The target is the PpiC domain of the chaperone SurA from Bordetella avium: VTQTHARHILIKTSAVMSDQQARQRLEQVRQRLESGSAKFEDMARQYSQDATAPQGGDLGWVNPGEMVPSFEAAMNSLKPGEISQPVESPFGWHLVQVLE

The starting binder is a nanobody of 124 residues: QWQLVESGGGLVQAGGSLRLSCTASGRTISTVGMGWYRQTAGNEREWVAYIDTGGYTRYADSVKGRFTISRDNAKNTVYLQMNSLKPEDTAVYYCAAFEWPEIIPVEVRPRISWGQGTPVTVSS

Predicted structure:
């Protein structure tokens, strides 16, 4: 059984936050993370709407089958350290980073 | 223990419509989020639609404007109305129930209960 240590940032869609707006915000955050101008944990605390936001988006160690399918597929395609493109789920849009 | 049973699938011409049903037993759907996924051979299940306990709906971009998810809690049933069907919609369609057993739920980490699937074929 392979476990993955991952973290994420969720922006939920709503009547006032469209899919395009959520995805665009995450693209901007991703660029800041990739350039080194922001830390992932700070962006999670600032932008994430998931319960993990106060812990920097940290999901801990994830077993196969624990995440919703699209999130898990994106997570499994990442090498350690990589940050995904915006990933859609039933709840909105995510950035995912694999740590180990 | 949930059981989710889908029905309403079949063969339909492009441009046609189908209505899928998903009836649950063992537990009521009134307290959980419900969704539809679809899967083609060799690929992962693709999210199609989601409806929360309060009736808020979301759709994948590929089906927006054509598909409508709804729930009837009294009948313990979730529906997917599929209009203007395209050959690309051909897949096995799965009903899903989303539960978060933890007191402070992590949104991407639900317990998902799946139905057996109902095949839909859209011919050109």
């Amino acid at each position: 059984v392979t476990q993955t240590h991952a973290r994420h940032i969720l922006i939920k869609t709503s009547a006032v936050m469209s899919d395009q707006q959520a995805r665009q915000r995450l693209e901007q955050v991703r660029q800041r993370l990739e350039s080194g101008s922001a830390k992932f944990e700070d962006m999670a605390r600032q932008y994430s709407q998931d319960a993990t936001a106060p812990q920097g988006g940290d999901l801990g160690w994830v077993n196969p089958g624990e995440m919703v399918p699209s999130f898990e597929a994106a997570m499994n395609s990442l090498k350690p350290g990589e940050i995904s493109q915006p990933v859609e789920s039933p709840f909105g849009w995510h950035l995912v980073q694999v740590l180990e | 223990q949930w059981q989710l049973v889908e029905s309403g699938g079949g063969l339909v011409q492009a441009g046609g419509s189908l209505r899928l049903s998903c009836t649950a037993s063992g537990r009521t759907i009134s307290t959980v989020g419900m969704g539809w996924y679809r899967q083609t051979a060799g690929n992962e299940r693709e999210w199609v639609a989601y409806i929360d306990t309060g009736g808020y709906t979301r759709y994948a971009d590929s089906v927006k404007g054509r598909f409508t998810i709804s729930r009837d809690n009294a009948k313990n049933t979730v529906y997917l109305q599929m209009n203007s069907l395209k050959p690309e919609d051909t897949a096995v369609y799965y009903c899903a129930a989303f539960e978060w057993p933890e007191i402070i739920p992590v949104e991407v980490r639900p317990r998902i209960s799946w139905g057996q699937g109902t095949p839909v074929t859209v011919s050109s």

Residues are numbered sequentially along each chain, not by an antibody convention. The site combines nonpolar side chains, including the target's M67, V68, P69, F71, P90 and F91, with charged ones, including K12, D19, D50, E66 and E88. The nanobody's CDR2 meets the target around T13 and along the loop from E88 to F91. Its CDR3 reaches F91, the loop around D50 and the stretch from E66 to F71, while framework aromatics rest against P69 and P90. All structures here are computed, and each outcome reflects how a structure prediction model rates the variant's interface, not a measurement.

The first design, R58S/I104F, mutates CDR2 and CDR3 together and is far less likely to bind, by the model. In the starting nanobody, R58 forms salt bridges with the target's D19 and E88, hydrogen bonds to T13 and the backbone of S89 and P90, and lies against P90 and F91. Binder I104 only grazes the target's A51. The variant cannot be placed reliably, so its contacts are unknown. Serine has neither the reach nor the charge of arginine, which makes R58S the likelier cause, although the two mutations are not separated.

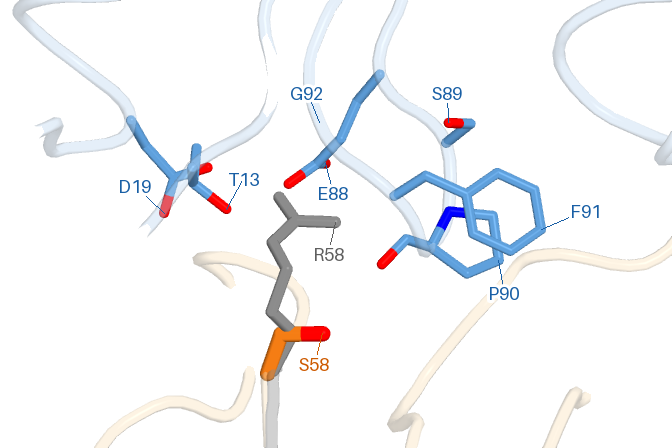
R58S is shown with the variant laid onto the earlier pose, the old side chain gray, the new one orange, and target residues including D19, E88 and F91 blue. Here and below, any dashes link polar atoms that lie close in one sampled model; a bond that most other predictions lack is treated as absent in the text.

I104Y, made alone in the starting nanobody, greatly increases predicted affinity. The contacts do not explain why: isoleucine brushes the target's A51, and tyrosine makes no consistent contact with the target at all. An effect on the conformation of CDR3 is possible, but remains conjecture. This design becomes the current lead.

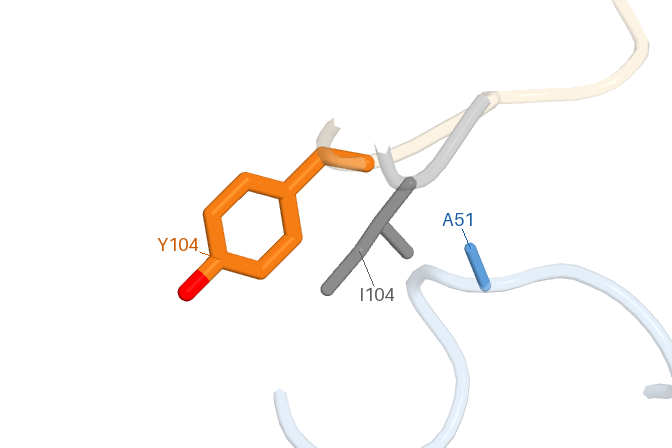
I104Y is shown beside the target's A51.

With R58F/F98M, the modelled interface deteriorates sharply, and no dependable binding arrangement emerges. Phenylalanine at binder position 58 offers a nonpolar surface but cannot reproduce arginine's salt bridges or side-chain hydrogen bonds. In CDR3, methionine replaces a ring that rests against the target's F91. Either loss could contribute.

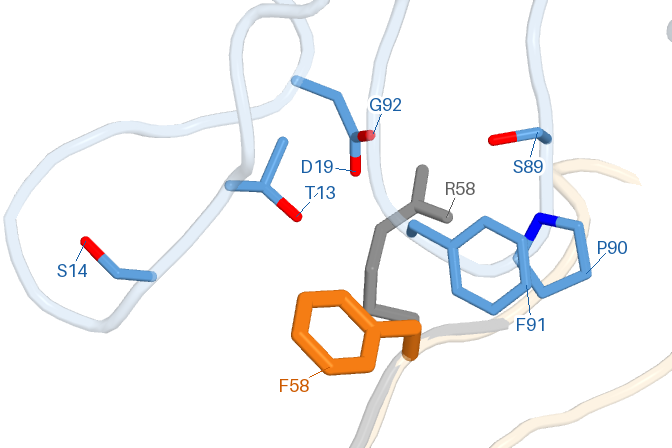
R58F is laid onto the earlier pose, among target residues including T13, D19, P90 and F91.

The pair G33S/E107A is predicted to be beneficial. Binder position 33, in CDR1, has no persistent target contact as either glycine or serine. E107, in CDR3, has mixed surroundings: it lies against the target's L10, K12 and F91 and forms a salt bridge with K12, but also brings its negative charge close to D50. Alanine keeps only the backbone hydrogen bond to D50. Elsewhere, binder Y104 gains contact with the target's T52, and binder Y56 gains a hydrogen bond to the backbone of T13. Relief of charge repulsion may outweigh the lost salt bridge, though G33S may also play a part. Both mutations join the current lead.

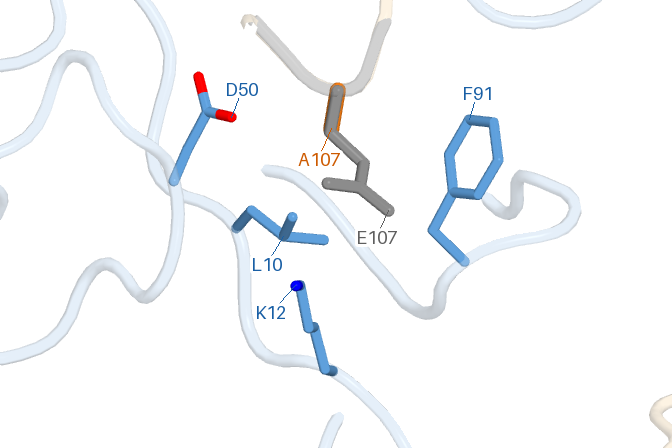
E107A is shown with the target's L10, K12, D50 and F91.

Y104A decreases predicted affinity. In the current lead, this CDR3 tyrosine lies against the target's A51 and T52, whereas alanine scarcely reaches A51. Because the mutation is made alone, it suggests that the large ring provides useful coverage of this target loop. Tyrosine is retained.

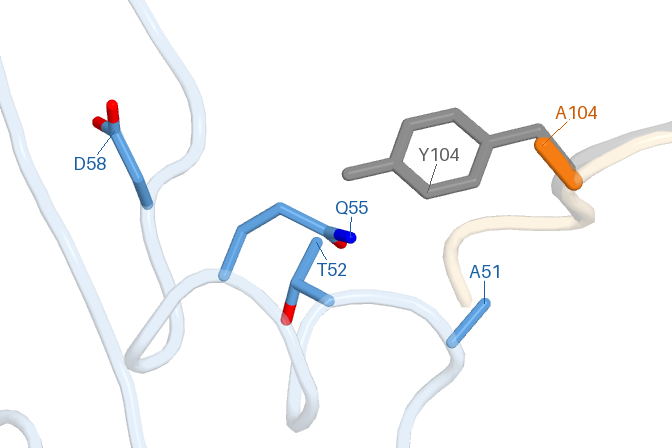
Y104A is shown near the target's A51, T52, Q55 and D58.

Y104I/A107E restores two starting residues and makes the nanobody much less likely to bind, by the model. Isoleucine has only a glancing contact with the target's A51. Glutamate recovers its salt bridge to the target's K12 and its packing against L10, K12 and F91, while binder V108 loses its packing against the target's V68. This design differs from the start only by G33S, so that serine is not enough to sustain the predicted gains. A recovered salt bridge also need not mean a better design.

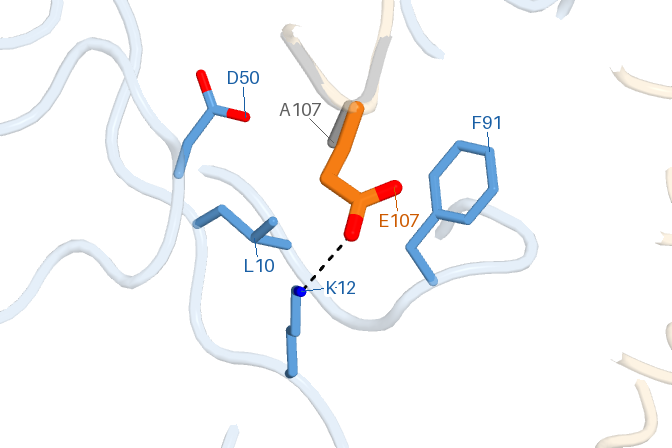
A107E is shown among the target's L10, K12, D50 and F91.

Placing leucine at two positions, R58L/F98L, is predicted to be strongly deleterious. The model finds no trustworthy placement for the nanobody. Leucine at 58 cannot pair with the target's acidic D19 and E88, and leucine at 98 removes an aromatic neighbour of the target's F91. Loss of the arginine's polar network is a plausible cause, but its share cannot be isolated.

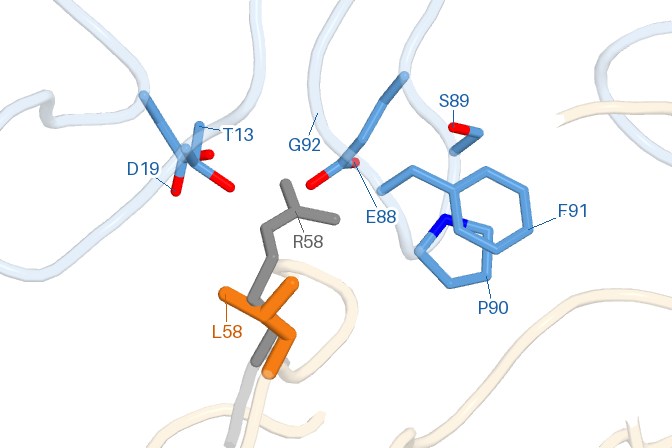
R58L is shown with target residues including T13, D19, E88 and F91.

For R58F/A107V, predicted affinity decreases steeply, and the pose is again too uncertain to assign contacts. Valine adds a branched side chain where the binder's backbone bonds to the target's D50, and its own effect is unknown. R58F has now fared badly alongside two different mutations, which points toward the missing arginine.

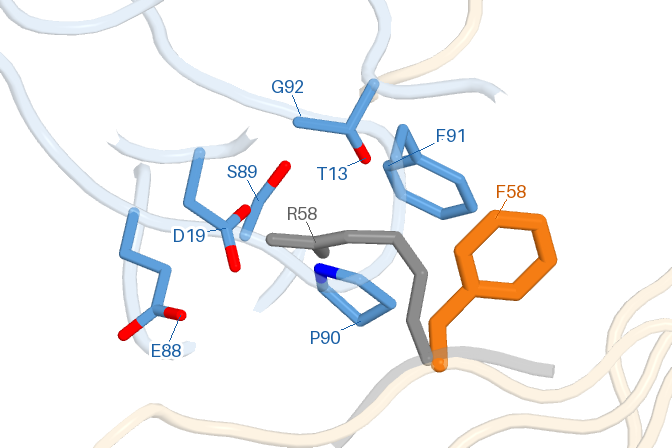
R58F is shown with the target's T13, D19 and loop from E88 to G92.

The design Y104A/A107K is less likely to bind, by the model. Alanine at 104 again gives up most of the contact with the target's A51 and T52. Lysine at 107 keeps the backbone hydrogen bond to the target's D50 and reaches L10 and F91, but forms no salt bridge with D50 despite its opposite charge. The outcome resembles that of Y104A alone, so lysine apparently does not make up for the lost tyrosine.

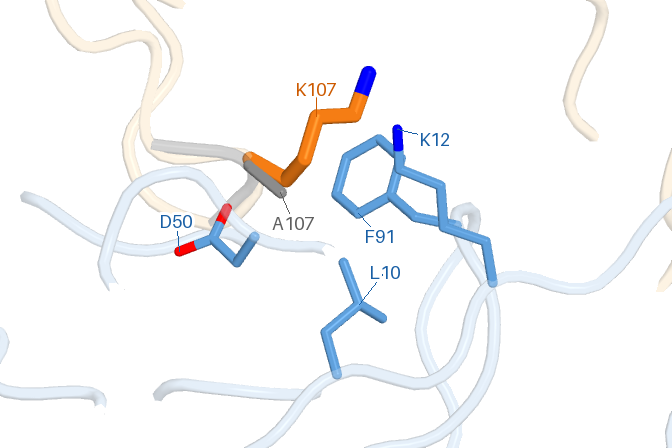
A107K is shown beside the target's L10, K12, D50 and F91.

With Y104I/A107P, the modelled interface deteriorates markedly. Isoleucine only skims the target's A51. Proline touches the target's F91, but the backbone hydrogen bond to D50 disappears, consistent with proline having no amide hydrogen to donate. Binder V108 also loses its packing against the target's V68, although binder R58 gains some against T13. Proline may suit this part of CDR3 poorly, but reversing the favorable I104Y mutation could account for much of the result.

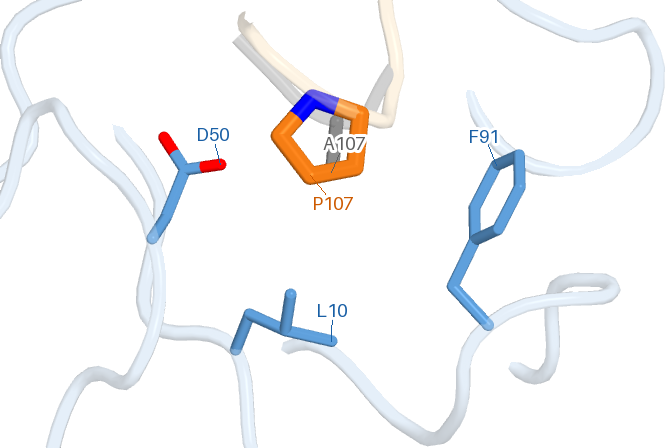
A107P is shown with the target's L10, D50 and F91.

The single CDR3 mutation P110F is predicted to be highly deleterious. Proline rests on the target's V68, whereas phenylalanine lies against F91 instead. Other contacts shift as well: binder F98 picks up the target's V68, while binder W47 and R58 lose packing against the target's S89 and F91, respectively. The compact, rigid proline probably supports a loop shape that a bulky aromatic residue disturbs.

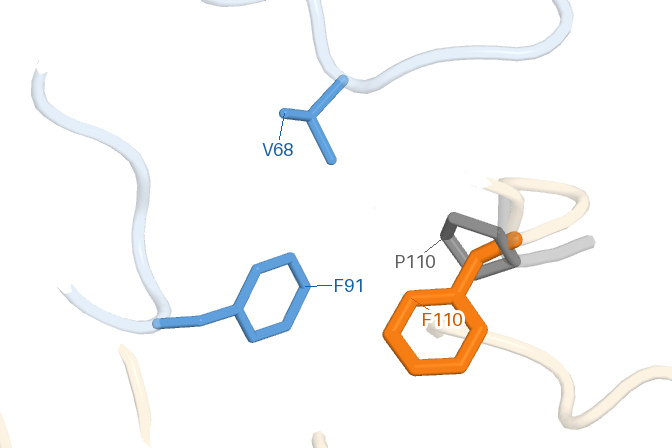
P110F is shown with the target's V68 and F91.

Y104T lowers predicted affinity. Threonine makes only marginal contact with the target's A51 and none with T52. Binder Y56 loses its hydrogen bond to the backbone of the target's T13, though framework R45 gains contact with the target's P69. Threonine shares a hydroxyl group with tyrosine, so a hydroxyl alone seems insufficient. Together with alanine and isoleucine, it suggests that the reach or flat shape of tyrosine matters.

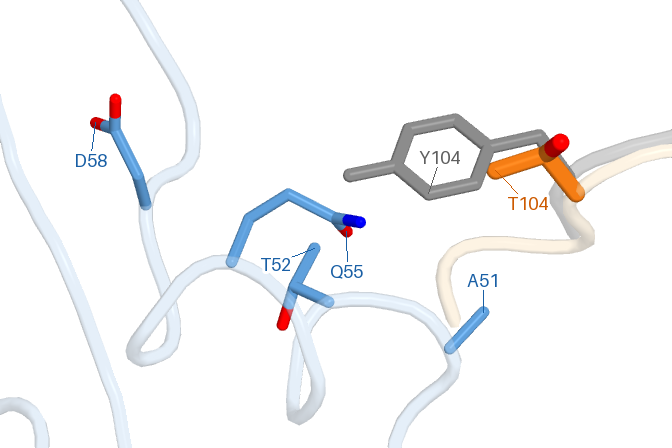
Y104T is shown near the target's A51, T52, Q55 and D58.

Y104M/V108Y leaves the nanobody far less likely to bind, by the model. In the current lead, V108 nestles against the target's H8, M67, V68 and F71, and its main chain hydrogen bonds to that of V68. Neither new residue holds a lasting contact with the target, and binder W47, Y56 and R58 each lose an interaction. Tyrosine may be too large for the space valine occupies, but the simultaneous loss of Y104 prevents a firm assignment.

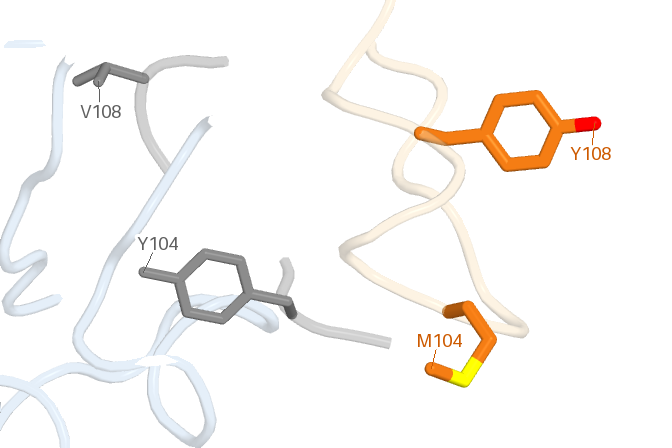
V108Y and Y104M are shown with the old binder laid onto the new pose and no target residue close enough to draw.

V106L adds just one methylene group to CDR3, yet predicted affinity decreases greatly. Valine sits against the target's T52, while leucine only brushes D50 and A51. Beyond the loop, binder W47, Y56 and R58 lose interactions with the target's S89, T13 and F91, respectively. These scattered losses suggest that the altered shape changes how the whole nanobody sits. A chemically conservative mutation is not always structurally conservative.

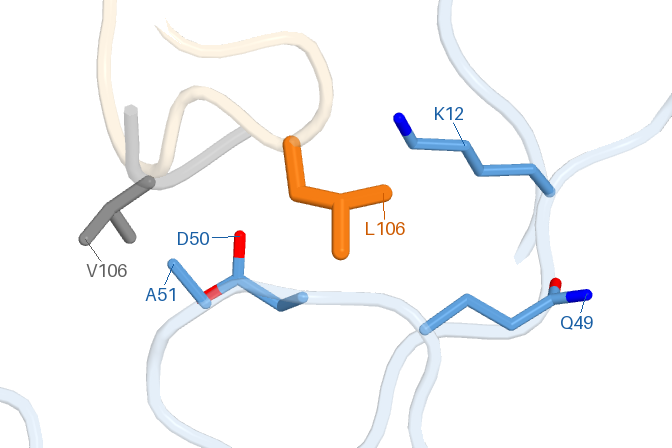
V106L is shown with the old binder laid onto the new pose, near the target's K12, Q49, D50 and A51.

The CDR2 pair Y50I/R58W is predicted to be severely deleterious. Both original residues lie against the target's P90 and F91, and without them the model cannot settle on a convincing complex. Tryptophan is large and can donate a hydrogen bond, but carries no charge to complement the target's D19 and E88. Serine, phenylalanine, leucine and tryptophan at 58 all coincide with an uncertain pose, though always alongside a second mutation.

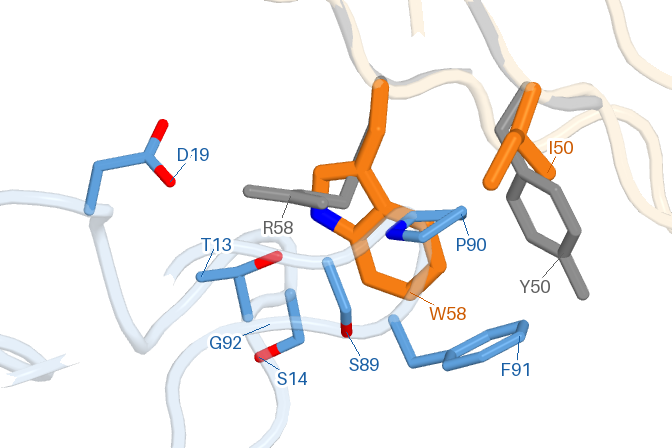
R58W and Y50I are laid onto the earlier pose, beside target residues including T13, D19, P90 and F91.

With F98Y/A107L, the modelled interface improves. Tyrosine at 98 preserves the aromatic contact with the target's F91. Leucine at 107 retains the backbone hydrogen bond to the target's D50 and adds packing against K12, D50 and F91. Binder R109 gains a hydrogen bond to the backbone of the target's W61, while binder V108 loses its packing against V68. Leucine plausibly fills the space glutamate once occupied without placing a negative charge beside D50, although F98Y may share the credit. This design becomes the current lead.

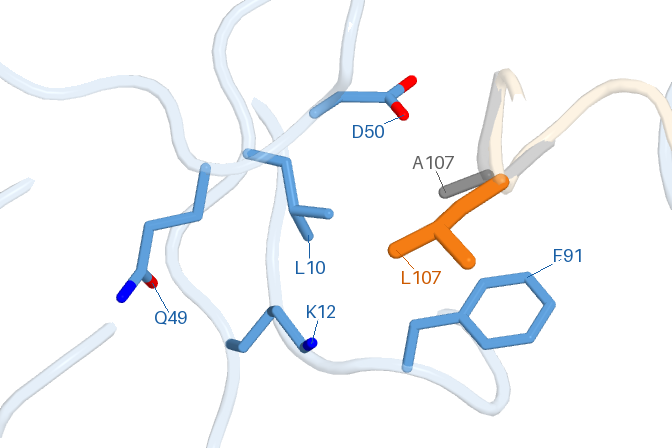
A107L is shown among the target's L10, K12, Q49, D50 and F91.

Y50M, in CDR2, causes a large decrease in predicted affinity. Tyrosine covers both P90 and F91 of the target, whereas methionine contacts only P90. Binder Y104 also loses contact with the target's A51. A flexible nonpolar chain appears to be a poor substitute for a broad ring against this proline and phenylalanine pair, and the mutation is not carried forward.

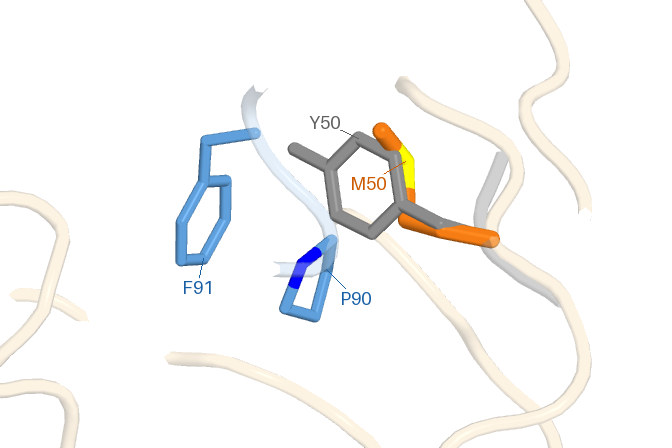
Y50M is shown beside the target's P90 and F91.

The best design overall carries G33S/F98Y/I104Y/E107L, has a confidently predicted interface, and is far more likely to bind than the starting nanobody, by the model: QWQLVESGGGLVQAGGSLRLSCTASGRTISTVSMGWYRQTAGNEREWVAYIDTGGYTRYADSVKGRFTISRDNAKNTVYLQMNSLKPEDTAVYYCAAYEWPEIYPVLVRPRISWGQGTPVTVSS

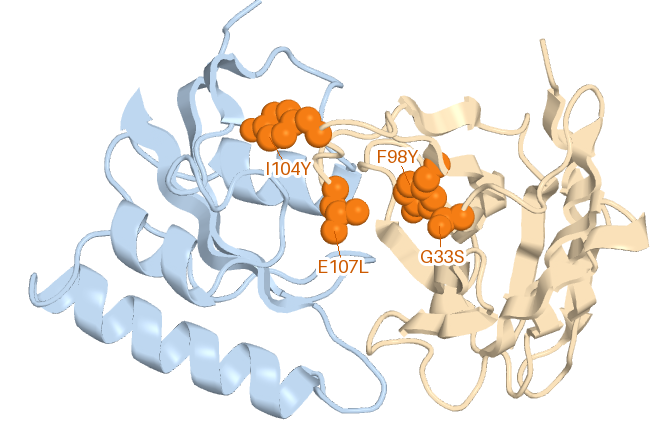
The final complex is shown with the target pale blue, the binder pale orange, and the side chains changed by G33S/F98Y/I104Y/E107L as orange spheres.

Against this target, the predictions favor a binder that surrounds the target's P90 and F91 with aromatic side chains, here W47, Y50, Y98 and W100. The clearest evidence is at binder position 50, where methionine cannot stand in for tyrosine. They also favor arginine at 58, whose length, charge and hydrogen bond donors connect the target's T13, D19 and E88 with the backbone of the same loop. Every design lacking it fares much worse, although none changes it alone.

In CDR3, the predictions favor tyrosine at 104 beside the target's A51, compact valines at 106 and 108, and proline at 110 against the target's V68. Position 107 does best in designs with an uncharged aliphatic residue, such as leucine, that preserves the backbone hydrogen bond to the target's D50. Its contribution is not separated from those of binder S33 and Y98. The changes to avoid, on these predictions, are replacing R58, removing the rings at 50 or 104, and adding bulk at 106 or 110. With less certainty, the same applies to a large residue at 108 and to an acidic residue or proline at 107.